# A helical minibinder against bacterial adenylate kinase

The binder covers a broad surface of bacterial adenylate kinase, formed mostly by helices and loops, where nonpolar patches lie among arginines and aspartates. It has 64 residues and meets this surface with two helices.

Target sequence: MLNIIICGAPGCGKGTQSDLIVGKYNLKHLSTGDLLRKEIAEKSELGITAESYISKGNLVPDEMIINILSKNIEAFDNDINGMILDGFPRTVAQAEALQTMLSNSGKEISTLLDLSVEKDELIDRLLKRGQTSGRSDDNLETIQKRLEVYELQTAPVSDFYKKLGKYAAVDGMGSVEEIFGRIASILDSKK

Starting binder sequence: GEDEKAGEGMTPKEVADEFYDQMMLLRYVLKTAPGDKKLVELYRRLYLRAARAFLRAIAREYAQ

Predicted structure:
Amino acid sequence: MLNIIICGAPGCGKGTQSDLIVGKYNLKHLSTGDLLRKEIAEKSELGITAESYISKGNLVPDEMIINILSKNIEAFDNDINGMILDGFPRTVAQAEALQTMLSNSGKEISTLLDLSVEKDELIDRLLKRGQTSGRSDDNLETIQKRLEVYELQTAPVSDFYKKLGKYAAVDGMGSVEEIFGRIASILDSKK
Amino acid sequence: GEDEKAGEGMTPKEVADEFYDQMMLLRYVLKTAPGDKKLVELYRRLYLRAARAFLRAIAREYAQ
Repeated sequence: MLNIIICGAPGCGKGTQSDLIVGKYNLKHLSTGDLLRKEIAEKSELGITAESYISKGNLVPDEMIINILSKNIEAFDNDINGMILDGFPRTVAQAEALQTMLSNSGKEISTLLDLSVEKDELIDRLLKRGQTSGRSDDNLETIQKRLEVYELQTAPVSDFYKKLGKYAAVDGMGSVEEIFGRIASILDSKK
Repeated sequence: GEDEKAGEGMTPKEVADEFYDQMMLLRYVLKTAPGDKKLVELYRRLYLRAARAFLRAIAREYAQ
């Protein structure tokens, strides 16, 4: 069973690699954003509560994010070989909660995959995306700020998994196939 | 692939994913607290903007 966290800065190509990983290893993709959107769209009890926080500009509580994730971790089909977590954890507190949550189900994280792309390349990709999509908030200053905040947020989480021996840096430069080959080499060593 | 550059704008799902990520980054900043009241007010405004965009993208994704 393979339970992985995928991390990467905005523009790194994390989604493309996640899709390839899901396909090759038959994993359940758990994105807190996707799960939250689904709850909101379905108007579930959790979705109504979450939408109320969000519409008022209130911060979504960690407890809500953890509860959504816990519900979906428990609901595995027999033919699923594990999970890929996307967008969670984003703090050490969330990493600790995840470890407890998985331990209660007899599960553990196999590794965090940290997909690394050079900052200048990320900026270039994000600027080009802004030009193509017509989004005015993808300017240089906004992009640089997002990358700065990402680094601040992710460093303690990466350190948490490094201390557990559950961290793998992935060179995210190159073709989609080259990057996936590096990921597959890492994951095959964990099976 | 060249196809992703030539013909595609972002889908409502992709837009929602983007603003969710922005919300979570700004949430982190607000929870770890800048000491400057002016910065807190700025980050709360940016958070609300991203939150509204997120909800609009959901509405478009699931519109009937």

However plausible, the structures and binding effects described here are predictions, not measurements. Each mutant is made from, and compared with, the working design, the best-ranked binder up to that point. All changes are in the binder.

## 1. R27I

Binder R27, in helix 1, lies against target L59, hydrogen-bonds to the V60 backbone and forms a salt bridge with D62. When R27I is introduced into the starting design, predicted binding is greatly improved.

I27 keeps only the L59 contact, and the binder shifts, bringing its P12 against target R37 and its A16 against G33. A compact nonpolar side chain probably suits the leucine surface better than a charge that is costly to strip of water. This mutant becomes the working design.

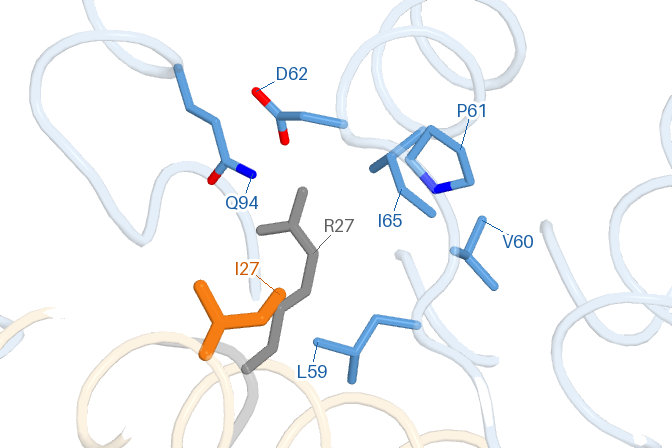
R27I, with the old side chain in gray, the new one in orange, and target residues including L59, V60 and D62 in blue. Here and below, any dashes link polar atoms that lie close in one sampled model; some don't hold up in repeat predictions, and the text doesn't count them.

## 2. R45E, R49M and Y62W

In binder helix 2, R45 has no steady partner, R49 grazes target R135 and D137, and Y62 rests on target A41. These changes leave the predicted hold on the target about as it was.

E45 remains free, M49 brushes target S136, and W62 meets target K43. The original side chains seem to contribute little, and the working design stands.

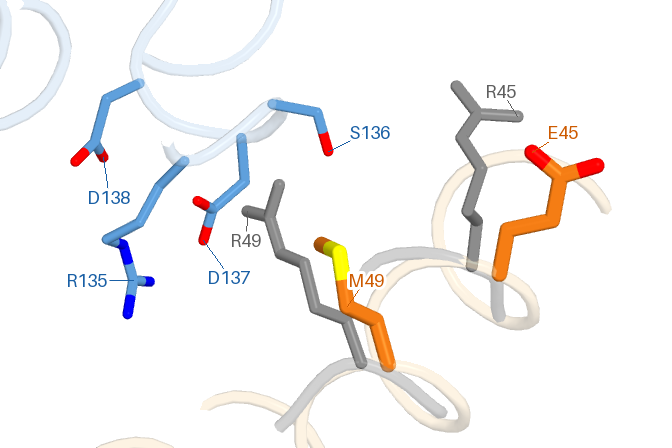
R49M and R45E beside target R135, S136, D137 and D138.

## 3. E18W, Y28N and Y47N

In helix 1, binder E18 pairs with target R146, and Y28 covers target V149, L152 and Q153. Y47, in helix 2, contacts target N58 and L59 and hydrogen-bonds to the N58 backbone. In this mutant, modelled recognition is poorer than in the working design.

W18 lies against target R135 and hydrogen-bonds to D137, but N28 loses target L152 and N47 only skims target G57. Lost aromatic packing is a likely cost, although no single change can be blamed.

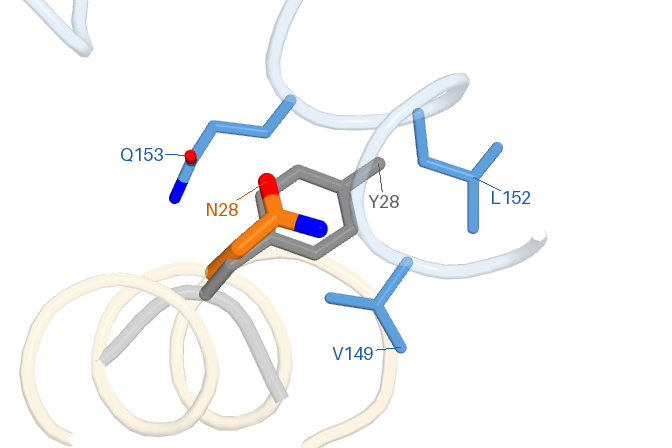
Y28N beside target V149, L152 and Q153.

## 4. Y28F

This change removes the hydroxyl from binder Y28, which sits on target V149, L152 and Q153. Computed against the working design, the outcome is essentially flat for binding.

F28 touches the same residues, suggesting that the hydroxyl is dispensable. The working design keeps its tyrosine.

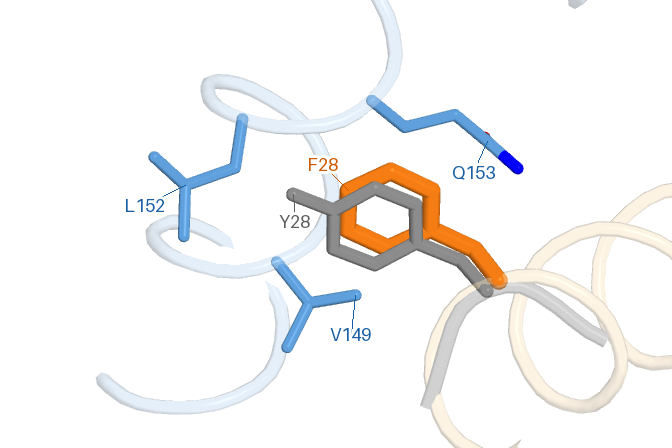
Y28F with target V149, L152 and Q153.

## 5. E18Y, Q22D and R49E

Binder E18 forms a salt bridge with target R146, which its helix 1 neighbour Q22 lightly touches, while binder R49 grazes target R135 and D137. Against the working design, the mutant is predicted to bind far more weakly.

Y18 contacts target R129 and hydrogen-bonds to D138, and D22 pairs with target R146, but E49 lies close to target D137. The binder shifts, losing its P12 and A16 contacts and placing its K13 and D17 near like charges. Repulsion may contribute, though the changes are not separated here.

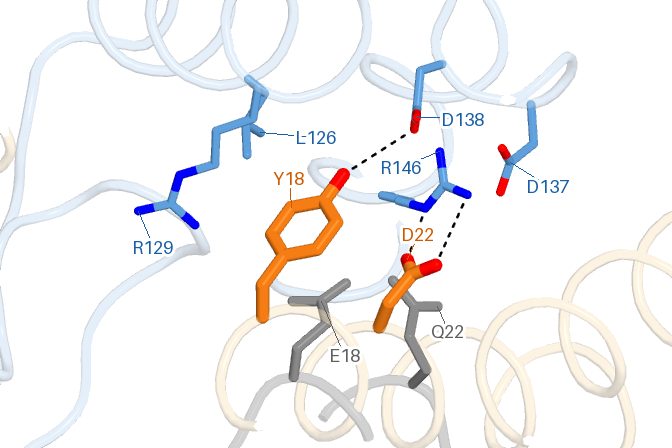
E18Y and Q22D among target R129, D137, D138 and R146.

## 6. Y20K

Binder Y20, in helix 1, nestles against target T32, I65 and G87. With Y20K, predicted affinity is diminished relative to the working design.

K20 touches target G33 and G87 and brings its charge near target K14 and R90. The lysine probably both sacrifices ring packing and meets repulsion.

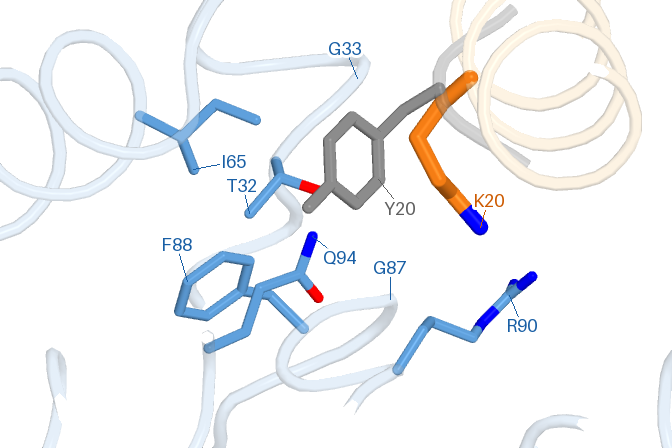
Y20K among target T32, G33, I65, G87 and R90.

## 7. M24N, L25N and L42Y

In helix 1, binder M24 contacts target R90 and makes a backbone hydrogen bond to Q153, while L25 lies on target R146 and V149. L42, in helix 2, just reaches target T142. When these changes are introduced, predicted binding is essentially unchanged.

N24 stays against target R90, N25 keeps target V149 and hydrogen-bonds to Q153, and Y42 meets target K145. New contacts may offset lost nonpolar surface. None of the changes is retained.

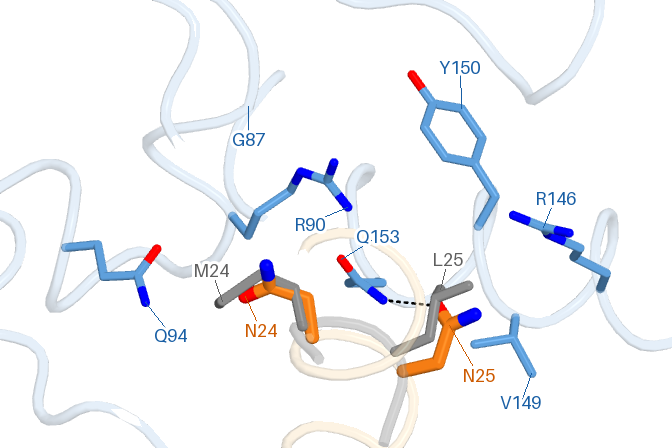
L25N and M24N with target R90, V149 and Q153.

## 8. L39Y

Binder L39, in helix 2, leans on target K145. L39Y leaves the computed grip on the target much as it is in the working design.

Y39 has no lasting contact with the target, so the leucine's contact appears to be worth little. The change is not adopted.

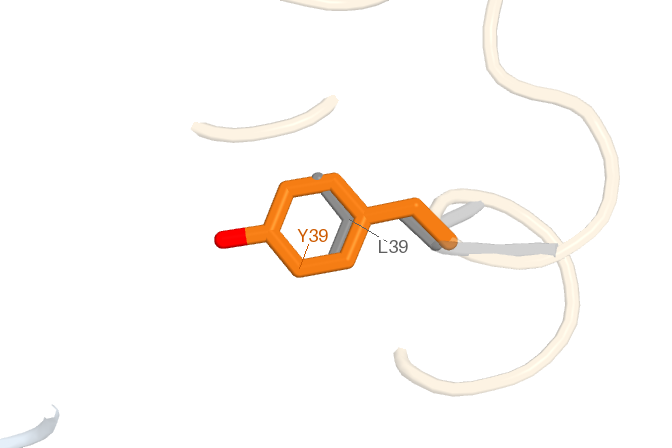
L39Y, with the old binder overlaid on the new pose and no target residue near enough to draw.

## 9. D17N, Y20E and L25I

Along helix 1, binder D17 hydrogen-bonds to target S31 near D86, Y20 contacts target T32, I65 and G87, and L25 touches target R146 and V149. In this mutant, predicted recognition is far poorer than in the working design.

N17 scarcely reaches target S31, and I25 keeps only target V149. E20 hydrogen-bonds to target T32 and the G33 backbone but loses I65 and G87. Together with Y20K, this suggests that a charged side chain substitutes poorly for the ring, although the other changes may share the cost.

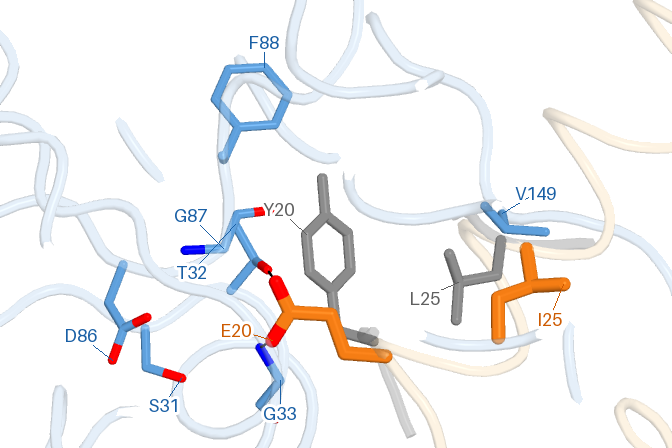
Y20E and L25I with target T32, G33, G87 and V149.

## 10. D21E, Y28F and R45K

Binder D21, in helix 1, bridges target R90 and R146. Y28 covers target V149, L152 and Q153, and binder R45 lacks a steady partner. Set against the working design, the computed outcome is about neutral.

E21 pairs only with target R90, F28 preserves the ring contacts, and K45 stays free. The link from position 21 to target R146 thus seems expendable. The working design is unchanged.

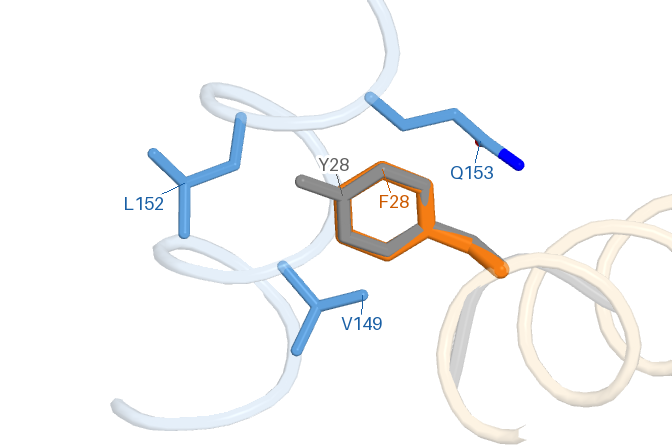
Y28F next to target V149, L152 and Q153.

## 11. Q22F, Y43F and R45K

Binder Q22 grazes target R146, while Y43, in helix 2, lies against that arginine and hydrogen-bonds to its backbone. Binder R45 makes no stable contact. Relative to the working design, binding is expected to be much weaker.

F22 contacts target T142 and R146, neither F43 nor K45 engages the target steadily, and the binder shifts much as in mutant 5. Altering both neighbours of target R146 at once may disturb how the helices sit.

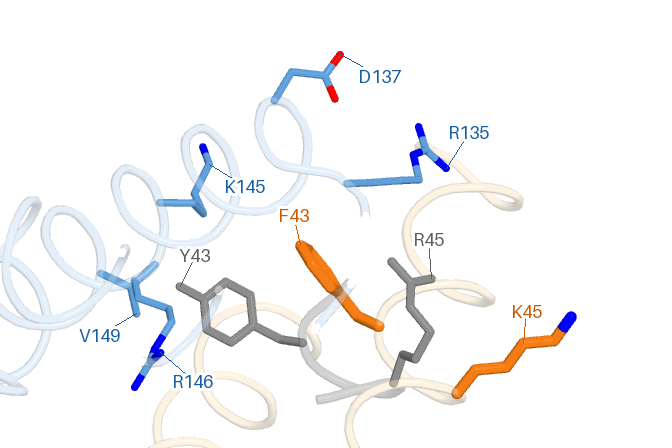
Y43F and R45K with target D137, K145, R146 and V149.

## 12. Q22F, Y28F and R45K

Binder Q22, at the edge of target R146, and the unengaged R45 now change along with Y28, which covers target V149, L152 and Q153. Predicted affinity is retained at about the level of the working design, which stays in place.

F22 rests on target R146, F28 keeps the tyrosine's partners, and K45 is free. Since Q22F and R45K are tolerated here, the loss in mutant 11 probably involves Y43F in that particular combination.

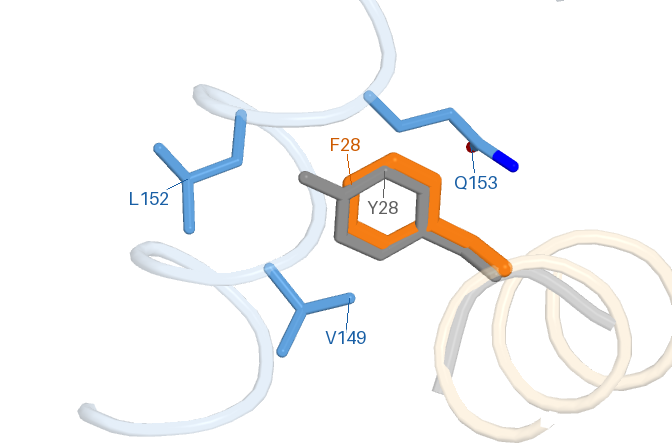
Y28F alongside target V149, L152 and Q153.

## 13. D21E, Y28F and R49K

Binder D21 pairs with target R90 and R146, Y28 lies on the patch around target L152, and R49 brushes target R135 and D137. When these changes enter the working design, modelled binding stays about the same.

E21 and F28 behave as in mutant 10, and K49 finds no steady partner. The light contacts of binder R49 again appear unimportant. Nothing is carried forward.

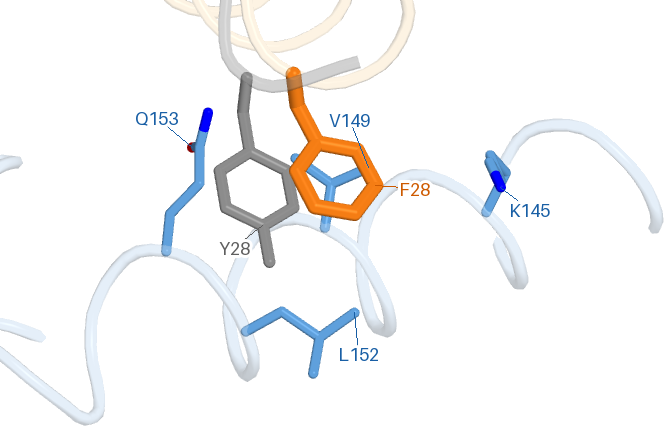
Y28F near target K145, V149, L152 and Q153.

## 14. A51V, E61W and Y62F

In helix 2, binder A51 skims target I54, E61 forms a salt bridge with target R37, and Y62 touches target A41. The changes leave the predicted hold looser than that of the working design.

V51 presses against target I54, W61 against A41, and F62 against A41 and K43. Binder L48 and I58 lose contact with target G57 and A41, respectively. The missing salt bridge or the added bulk could explain the decline.

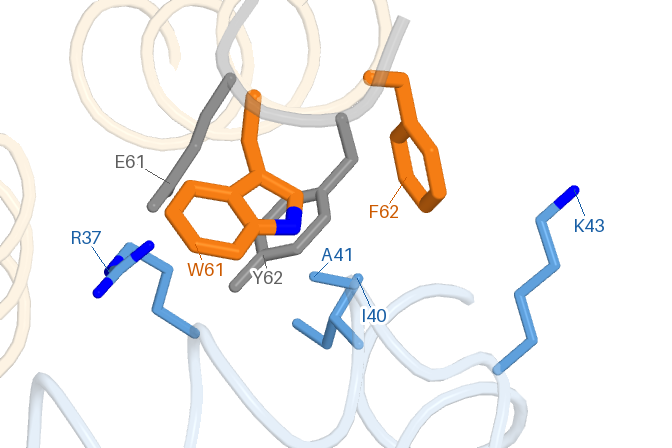
Y62F and E61W with target R37, I40, A41 and K43.

## 15. M23H, Y43F and Y62I

Binder M23, in helix 1, contacts target L59, V60 and I65. Y43 lies on target R146 and bonds to its backbone, and Y62 rests on target A41. In this mutant, predicted recognition is improved over the working design.

H23 keeps target L59 and V60 and adds a hydrogen bond to the V60 backbone. F43 spreads over target K145, R146 and V149, while I62 stays on target A41. Elsewhere, binder L42 and L46 meet target K145 and T142, and binder K13 pairs with target D86.

The new hydrogen bond and closer helix 2 packing may both help, but neither is isolated. Unlike in mutant 11, F43 engages the target, perhaps because binder Q22 is retained. All three changes join the working design.

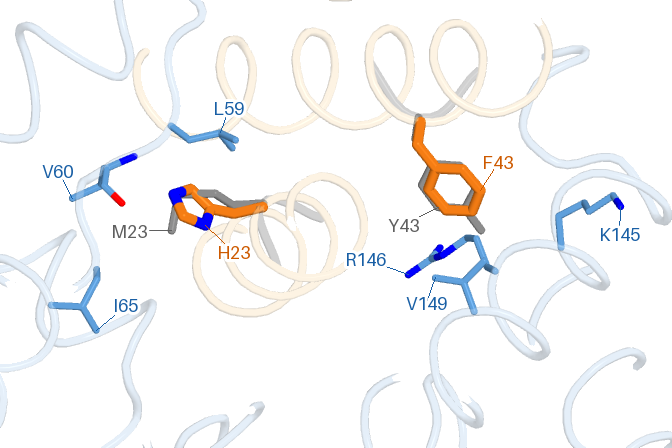
Y43F and M23H with target L59, V60, K145, R146 and V149.

## 16. E18Y

Binder E18 still forms its salt bridge with target R146. Computed against the new working design, E18Y is essentially neutral for binding.

Y18 lies against target R135, and the salt bridges from binder K13 to target D86 and from binder D21 to target R146 also disappear. New packing may compensate, or these ion pairs may add little. The change is not kept.

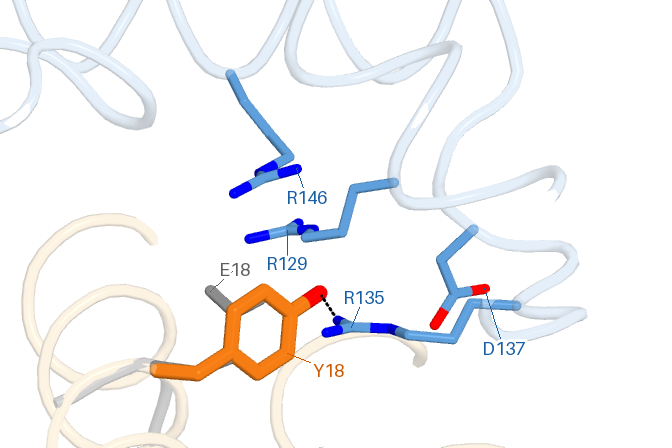
E18Y among target R129, R135, D137 and R146.

## The resulting design and the target's preferences

The best design overall is mutant 15, which carries M23H, R27I, Y43F and Y62I. It is predicted to bind far better than the start, and its interface is modelled with confidence.

Final binder sequence: GEDEKAGEGMTPKEVADEFYDQHMLLIYVLKTAPGDKKLVELFRRLYLRAARAFLRAIAREIAQ

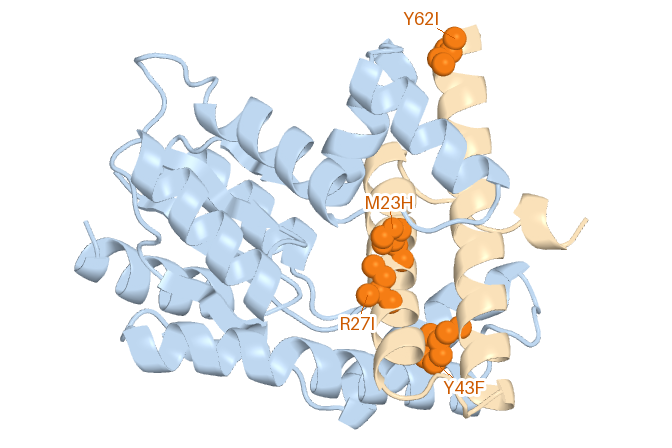
The whole final complex, with the target in pale blue, the binder in pale orange, and side chains that differ from the start as orange spheres.

The predictions most clearly favor isoleucine over arginine at binder position 27, against target L59, and tyrosine at position 20, against target T32 and I65. On the less direct evidence of combined changes, they favor histidine at 23 to bond with the target V60 backbone, phenylalanine at 43 alongside glutamine at 22, tyrosine at 47 against target N58 and L59, and glutamate at 61 opposite target R37. Either tyrosine or phenylalanine serves at 28, while binder positions 18, 39, 45 and 62 tolerate some variation.

The predictions disfavor a charge at binder position 20. More tentatively, they argue against asparagines replacing the rings at 28 and 47, acids at both 22 and 49, phenylalanines at both 22 and 43, and added bulk at 51 and 61. On this highly charged surface, they generally favor well-fitted nonpolar contact over the accumulation of salt bridges.